# Reshaping a nanobody against a DUF1659 protein

The target was a DUF1659 domain-containing protein from Lactobacillaceae, possibly a single domain of it. Its binding site combined a helix with neighboring strands and loops, and the binder was a 126-residue nanobody.

Target sequence: MKKTWIKANATYTMVGAGHEKGLRRNFTNVVEDVSDEQLTKFGAVLADLSGDSFEKVVVNNATIIAE

Starting nanobody: EVQLVESGGGLVQAGDSLRLSCTASGRISSDSYVAWFRQAPGKEREFVSVILLGFRGADYADSVRGRFSISADSAKNTVYLQMNSLKPEDTAVYYCAVARDPNSTRMRYPSEYAHWGQGTQVTVSS

Predicted starting complex, target first:
Amino acid sequence: MKKTWIKANATYTMVGAGHEKGLRRNFTNVVEDVSDEQLTKFGAVLADLSGDSFEKVVVNNATIIAE
Amino acid sequence: EVQLVESGGGLVQAGDSLRLSCTASGRISSDSYVAWFRQAPGKEREFVSVILLGFRGADYADSVRGRFSISADSAKNTVYLQMNSLKPEDTAVYYCAVARDPNSTRMRYPSEYAHWGQGTQVTVSS
Repeated sequence: MKKTWIKANATYTMVGAGHEKGLRRNFTNVVEDVSDEQLTKFGAVLADLSGDSFEKVVVNNATIIAE
Repeated sequence: EVQLVESGGGLVQAGDSLRLSCTASGRISSDSYVAWFRQAPGKEREFVSVILLGFRGADYADSVRGRFSISADSAKNTVYLQMNSLKPEDTAVYYCAVARDPNSTRMRYPSEYAHWGQGTQVTVSS
């Protein structure tokens, strides 16, 4: 049984004028060992650049399990 | 001490593309932000794009969003700016810079950057 991580993405939800229910921004090629600090820090950068507020980030990992 | 060298600038016509390169002489941490700024004659240095190297998260000024793309090749210590659909308004000296503090979040402000390249001229004629 082999377990192989293959990819991750991070989906940020930003809230602000014109998207009060949330605007999702997806980022691919996220490294396997990304830290919570890196994720929250980038969310704050996005908020500063756009004028929106950073609400949350969801990291999705894909892993193959095979014989 | 890190030194940055921009290249790839030139004279092009409106609608053309250019790819700028920013090569670092030393190692840049994967937690570092690298940004492109530009300065047109008589204007202040203006934010263009930023990338977080290890994560590859990137964002752009509204004036270039959809036309410019920032990327990195960590093996070559190089950050790129692909500039498509160039307009005369994009004429400027383009600078790359590395953020002073990897924990800062105010990436659109030049004061947050410690290491700057000498710039490469991009001229877009109509």

Along the target helix, hydrophobic Leu39, Phe42, Val45, Leu46 and Leu49 lay among polar Glu37, Gln38, Lys41 and Asp48. The target's strands supplied Tyr12 and Arg25, and its loops Asn29, Val30, Val31 and Val34.

All structures and binding changes here were computed predictions, not measurements. Each candidate was built on the best design so far and compared with it. Numbering is sequential along each chain, not an antibody scheme, and residues below belong to the nanobody unless assigned to the target.

## Candidate 1

Two swaps were made in CDR2: Gly54 to Lys and Asp59 to Ser. Gly54 had grazed target Val31, while Asp59 had formed a salt bridge with target Arg25 and rested against target Leu46 and Leu49.

With this pair, predicted binding suffered. The nanobody could not be placed confidently on the target, and both swaps were dropped. Serine cannot form a salt bridge, a plausible cause, although the bulky lysine may also have contributed.

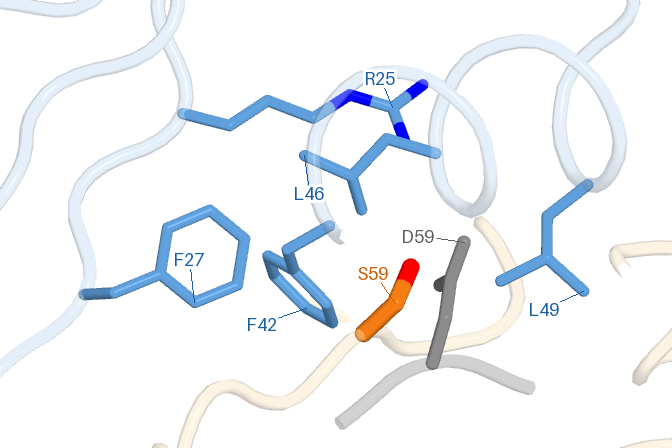
Asp59 to Ser near target Arg25, Leu46 and Leu49, with the old side chain gray, the new one orange and target residues blue. Only one of the repeated predictions is pictured each time, with dashes for its possible hydrogen bonds; the description keeps to bonds found in a majority of the models.

## Candidate 2

Arg56 to His changed a CDR2 residue that only brushed target Asn29.

When histidine was put in, predicted affinity held. His56 made no lasting target contact, and Asp31 traded its hydrogen bond to target Gln38 for packing. The arginine apparently contributed little in this design, and the swap was not kept.

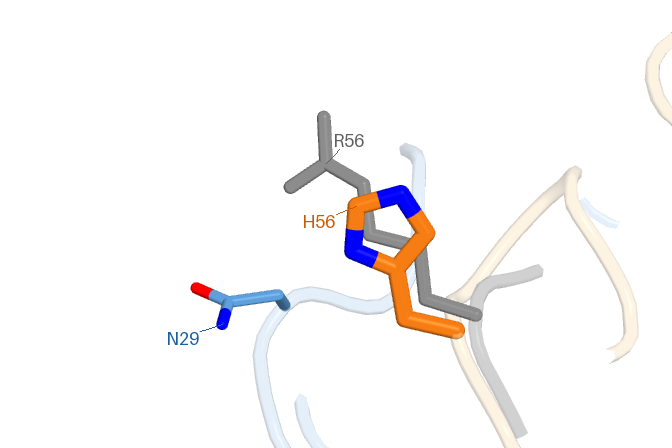
Arg56 to His beside target Asn29.

## Candidate 3

In CDR3, Arg106 to Asp accompanied Met107 to His. The arginine had lightly touched target Asp48, and the methionine had packed against target Val45.

The pair probably impaired binding, according to the prediction, and was discarded. No reliable bound arrangement emerged. Aspartate may have repelled target Asp48, or polar histidine may have suited the target's valine poorly.

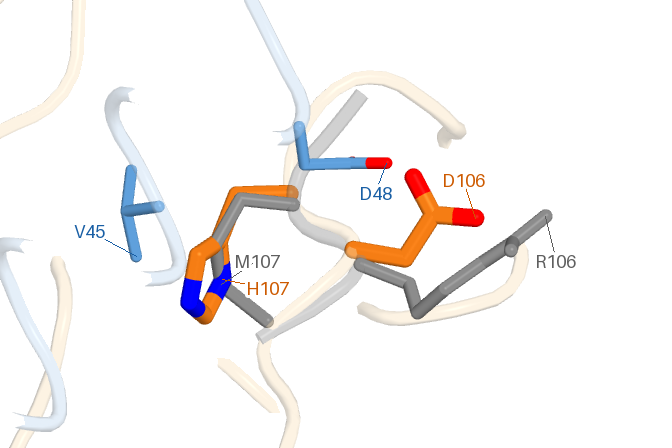
Arg106 to Asp and Met107 to His with target Val45 and Asp48.

## Candidate 4

Arg56 to Lys preserved the positive charge at the position that skimmed target Asn29.

Predicted binding moved in neither direction. Like histidine, lysine found no stable partner on the target, suggesting a tolerant position at the edge of the interface. Arg56 stayed.

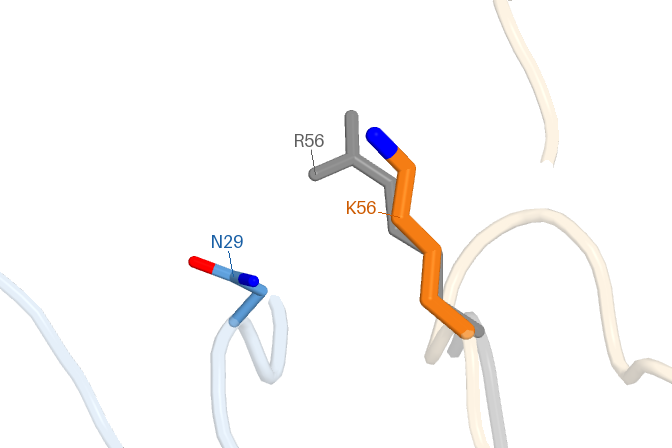
Arg56 to Lys beside target Asn29.

## Candidate 5

Val50 to Leu and Phe55 to Met both altered CDR2. Val50 had scarcely reached target Leu49, whereas Phe55 had nestled among target Ala10, Tyr12, Val30, Val34, Leu39 and Phe42.

The predicted effect on binding was favorable, and this became the best design so far. Leu50 now packed against target Leu49, and Met55 retained target Val34, Leu39 and Phe42. Asp31 lost its hydrogen bond to target Gln38, and Thr105 its packing against target Val45. Leucine's longer reach or methionine's flexibility may have improved the fit, but neither swap was tested alone.

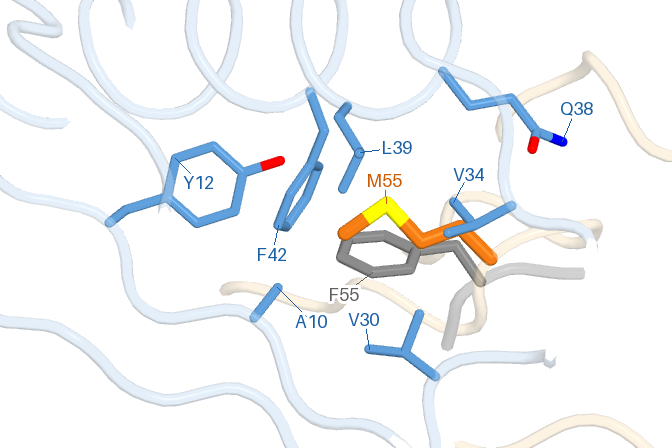
Phe55 to Met among target Ala10, Tyr12, Val30, Val34, Leu39 and Phe42.

## Candidate 6

Leu52 to Met in CDR2 was paired with Pro102 to Thr in CDR3. Leu52 had lain against target Lys41 and Phe42, and Pro102 had made a backbone hydrogen bond to that lysine.

Under these swaps, modelled affinity held steady, and neither was kept. Met52 packed against target Gln38 and Phe42, while Arg108 gained a hydrogen bond to the backbone of target Asp48. Thr102 preserved the bond to target Lys41, presumably because a backbone contact depends little on the side chain.

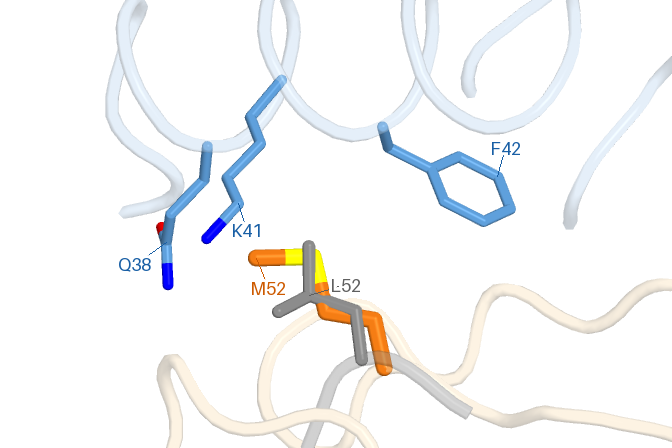
Leu52 to Met with target Gln38, Lys41 and Phe42.

## Candidate 7

CDR3 received Thr105 to Phe and Arg108 to Gln. In the best design so far, Thr105 sat against target Ala44, and Arg108 made only glancing contact with target Asp48 and Leu49.

For this combination, predicted binding weakened, and it was set aside. There was no dependable model of the complex. Phenylalanine may have crowded the helix, or removing a positive charge near target Asp48 may have cost some attraction.

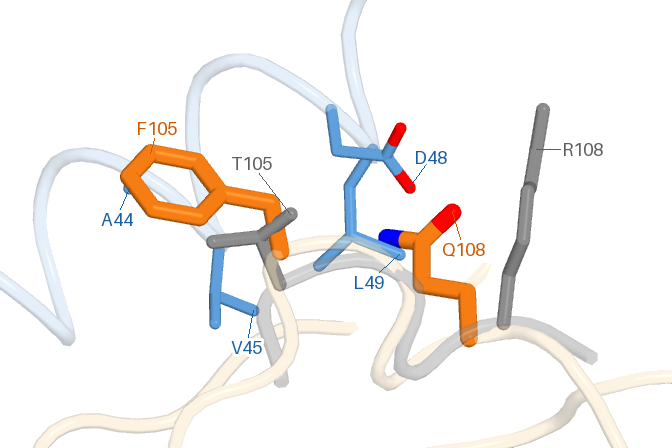
Thr105 to Phe and Arg108 to Gln, laid onto the earlier design's pose, near target Ala44, Asp48 and Leu49.

## Candidate 8

Gly54 to Ala was combined with Asp59 to Gln. The glycine had brushed target Val31 and Gln38, and the aspartate had paired with target Arg25.

When these went into the nanobody, predicted affinity fell. Its position on the target became uncertain, and neither swap survived. Glutamine, like serine, lacks the charge that complements arginine, though even a methyl group at position 54 might have disturbed the loop.

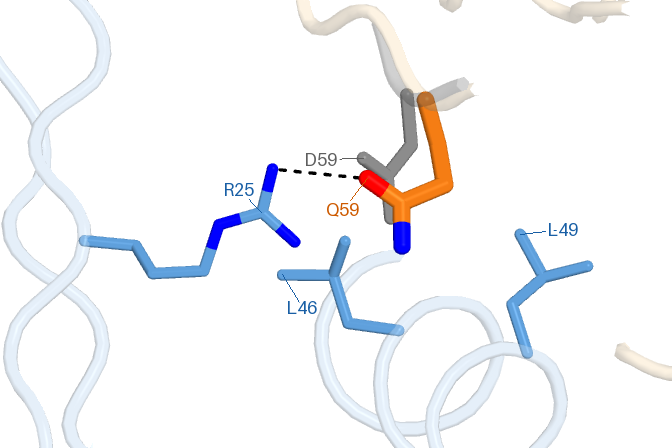
Asp59 to Gln with target Arg25, Leu46 and Leu49.

## Candidate 9

Tyr33 to Trp in CDR1 and Met107 to Leu in CDR3 replaced residues that both leaned on target Val45.

The prediction pointed to greatly improved binding, making this the best design so far. Trp33 spread across target Lys41, Phe42 and Val45, while Leu107 stayed on that valine. Leu50 gained packing against target Val45, Met55 against target Val30 and Arg56 against target Val31, although Leu52 lost target Phe42. The broader tryptophan ring plausibly covered the helix more fully, and leucine may have fitted more snugly, so the credit belonged to the pair.

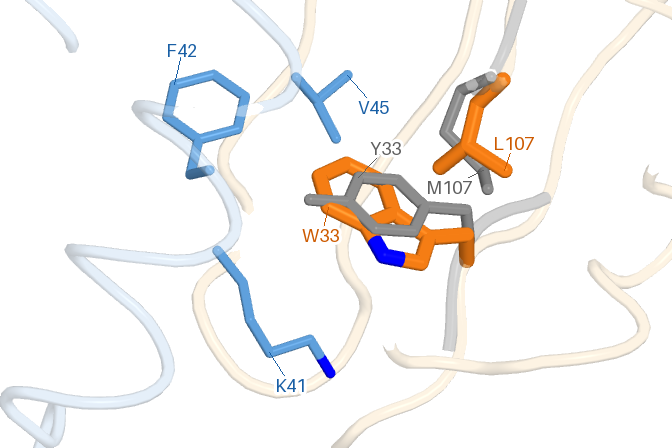
Tyr33 to Trp and Met107 to Leu with target Lys41, Phe42 and Val45.

## Candidate 10

Leu52 to Phe and Arg106 to Tyr introduced aromatic rings. At this stage, Leu52 rested on target Gln38, and Arg106 formed a salt bridge with target Asp48.

Overall, computed binding showed no clear shift, and the swaps were not adopted. Phe52 reached target Gln38, Lys41 and Phe42, while Tyr106 packed against target Asp48. Hydrogen bonds appeared from the Gly54 backbone to target Gln38 and from Asn103 to target Lys41. These gains may have been offset by losing the salt bridge, Asp31's backbone bond to target Lys41 and Met55's packing against target Gln38.

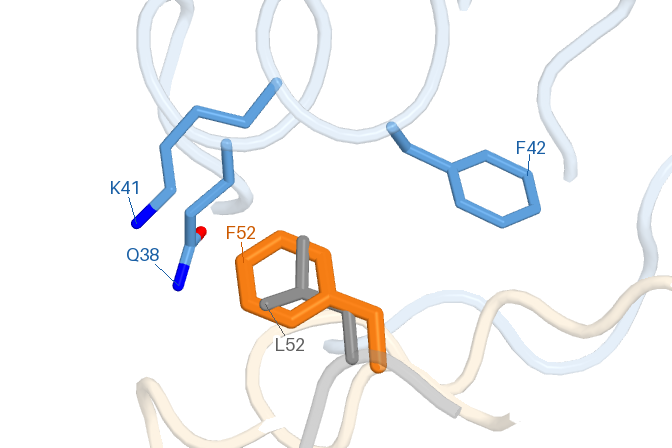
Leu52 to Phe with target Gln38, Lys41 and Phe42.

## Candidate 11

Gly54 to Pro came with Leu107 to Tyr. Gly54 had just reached target Val31 and Gln38, and Leu107 had covered target Val45.

The predicted effect was strongly unfavorable, with no trustworthy placement on the target, and both swaps were abandoned. Proline may have forced an awkward backbone shape, or tyrosine may have been too large for leucine's space.

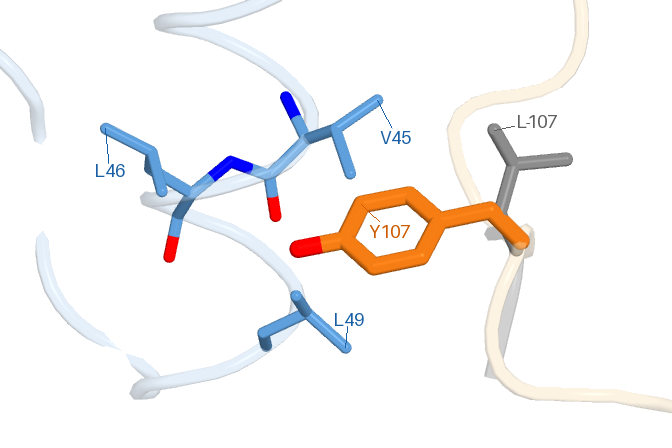
Leu107 to Tyr, laid onto the earlier design's pose, near target Val45, Leu46 and Leu49.

## Candidate 12

Asn103 to Tyr and Leu107 to Val changed CDR3. Asn103 had grazed target Glu37 and Lys41, while Leu107 had sat against target Val45.

Under this pair, predicted affinity went down, so it was not retained. Yet Tyr103 packed against target Glu37 and Lys41 and hydrogen-bonded to the glutamate, and Val107 still met target Val45. The contacts did not explain the decline.

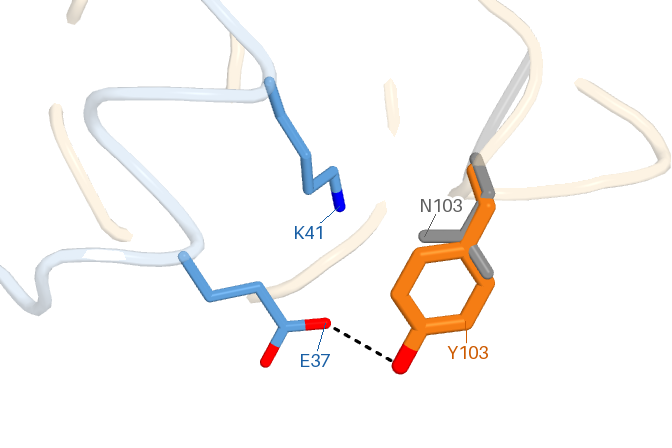
Asn103 to Tyr with target Glu37 and Lys41.

## Candidate 13

Asp59 to Ser was now joined by Leu107 to Phe. The old residues had supplied the salt bridge to target Arg25 and packing against target Val45, respectively.

In this case, modelled binding suffered badly. No convincing complex emerged, and the pair was rejected. The missing negative charge and an aromatic ring at position 107 were both plausible causes, each having appeared in an earlier setback.

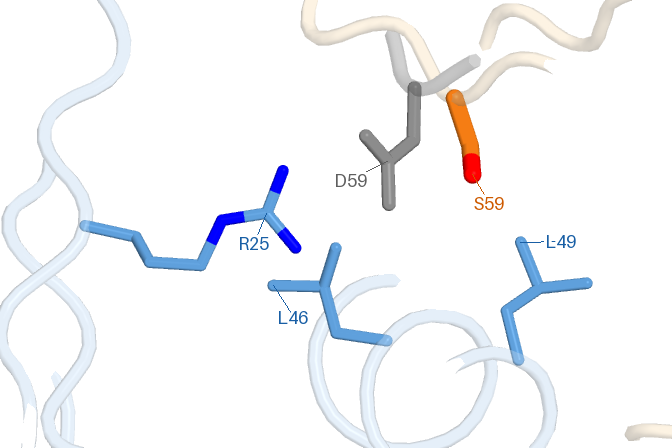
Asp59 to Ser with target Arg25, Leu46 and Leu49.

## Candidate 14

Gly57 to Ser added a small side chain in CDR2, where glycine had made only faint contact with target Phe42.

When serine was put in, predicted affinity rose, and this became the best design so far. Ser57 packed against target Phe42, and Leu52 regained its contact with that residue. As the only swap, serine earned the credit, probably by filling a small gap beside the ring or steadying the loop.

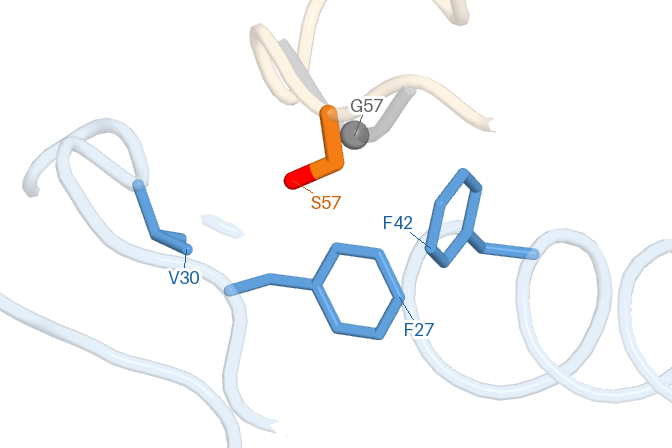
Gly57 to Ser with target Phe27, Val30 and Phe42.

## Candidate 15

Asp59 to His was paired with Ser104 to Gln in CDR3. Asp59 had bridged to target Arg25 while touching target Leu46 and Leu49, and Ser104 had skimmed target Val45.

By the prediction, the swaps probably impaired binding severely, and they were dropped. His59 kept the leucine contacts but offered target Arg25 a hydrogen bond in place of the salt bridge. Gln104 remained peripheral. Arg106 gained packing against target Asp48, but Phe47 lost target Leu49 and Leu50 lost target Val45. This suggested that a hydrogen bond could not replace the charge pair.

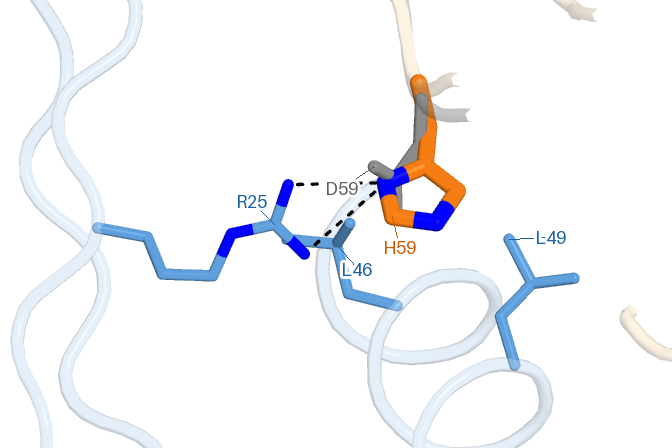
Asp59 to His with target Arg25, Leu46 and Leu49.

## Candidate 16

Asp31 to Gly in CDR1 accompanied Gly54 to Leu. Asp31 had made a backbone hydrogen bond to target Lys41, and Gly54 had lightly touched target Val31 and Gln38.

Predicted binding moved sharply downward, leaving no reliable bound structure, and neither swap was kept. Glycine might have loosened CDR1, or leucine might have crowded CDR2. The latter idea fitted the declines seen with lysine, alanine and proline at position 54.

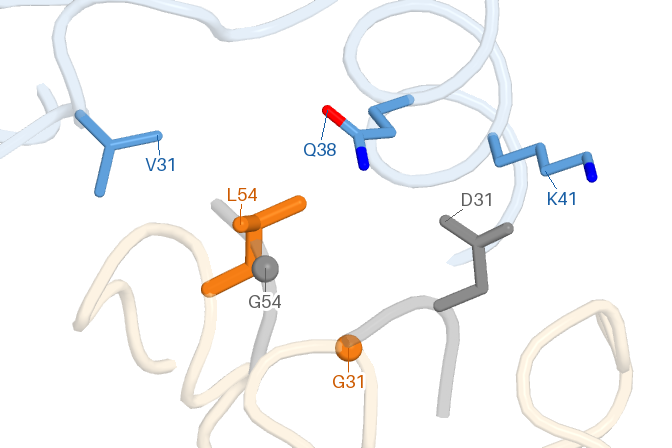
Asp31 to Gly and Gly54 to Leu with target Val31, Gln38 and Lys41.

## Candidate 17

Ser30 to Thr in CDR1 was combined with Leu50 to Gln. Ser30 had brushed target Gln38, while Leu50 had packed against target Val45.

The computed effect on binding was highly unfavorable, and the pair was discarded. The nanobody could not be positioned with confidence. Polar glutamine against a hydrophobic patch seemed the likelier cause, although a role for threonine could not be excluded.

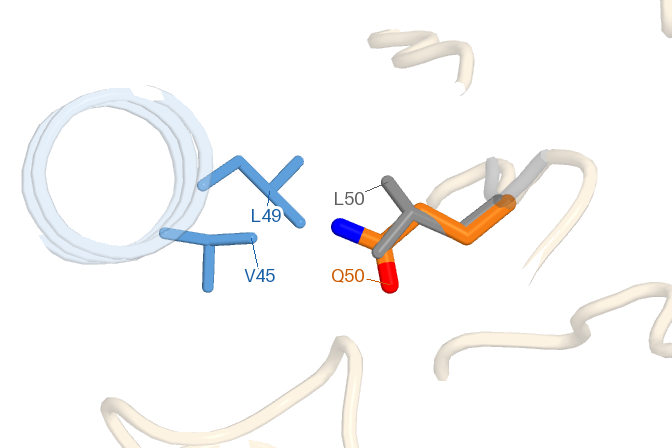
Leu50 to Gln, laid onto the earlier design's pose, near target Val45 and Leu49.

## The resulting design

Candidate 14 was the best overall, carrying Tyr33 to Trp, Val50 to Leu, Phe55 to Met, Gly57 to Ser and Met107 to Leu. Its interface was confidently modelled, and its predicted binding was far better than the starting nanobody's.

Final sequence: EVQLVESGGGLVQAGDSLRLSCTASGRISSDSWVAWFRQAPGKEREFVSLILLGMRSADYADSVRGRFSISADSAKNTVYLQMNSLKPEDTAVYYCAVARDPNSTRLRYPSEYAHWGQGTQVTVSS

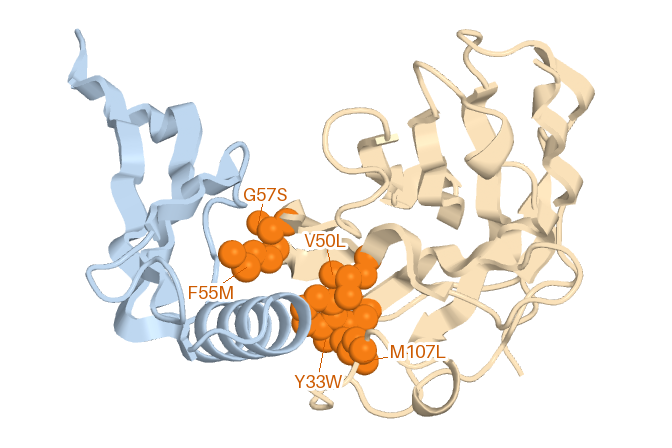
The whole final complex, with the target pale blue, the nanobody pale orange and side chains that differ from the start as orange spheres.

## What this target wanted from a binder

The predictions favored hydrophobic coverage of the target helix: a broad tryptophan at position 33 over target Lys41, Phe42 and Val45, leucines at 50 and 107 against target Val45, and a flexible methionine at 55 among target Tyr12, Val30, Val34, Leu39 and Phe42. These arrived in pairs, so their individual shares remained unknown. A small serine at 57, beside target Phe42, helped on its own.

Around that core, the favored design kept a negative Asp59 opposite target Arg25, backbone hydrogen bonds from Asp31 and Pro102 to target Lys41, and Phe47 and Arg108 against target Leu49. Position 52 appeared to accept other hydrophobic residues, and position 56 tolerated histidine or lysine.

Although the evidence came from paired swaps, the predictions argued against removing the charge at 59, replacing Gly54, making position 50 polar, or putting an aromatic ring at 107.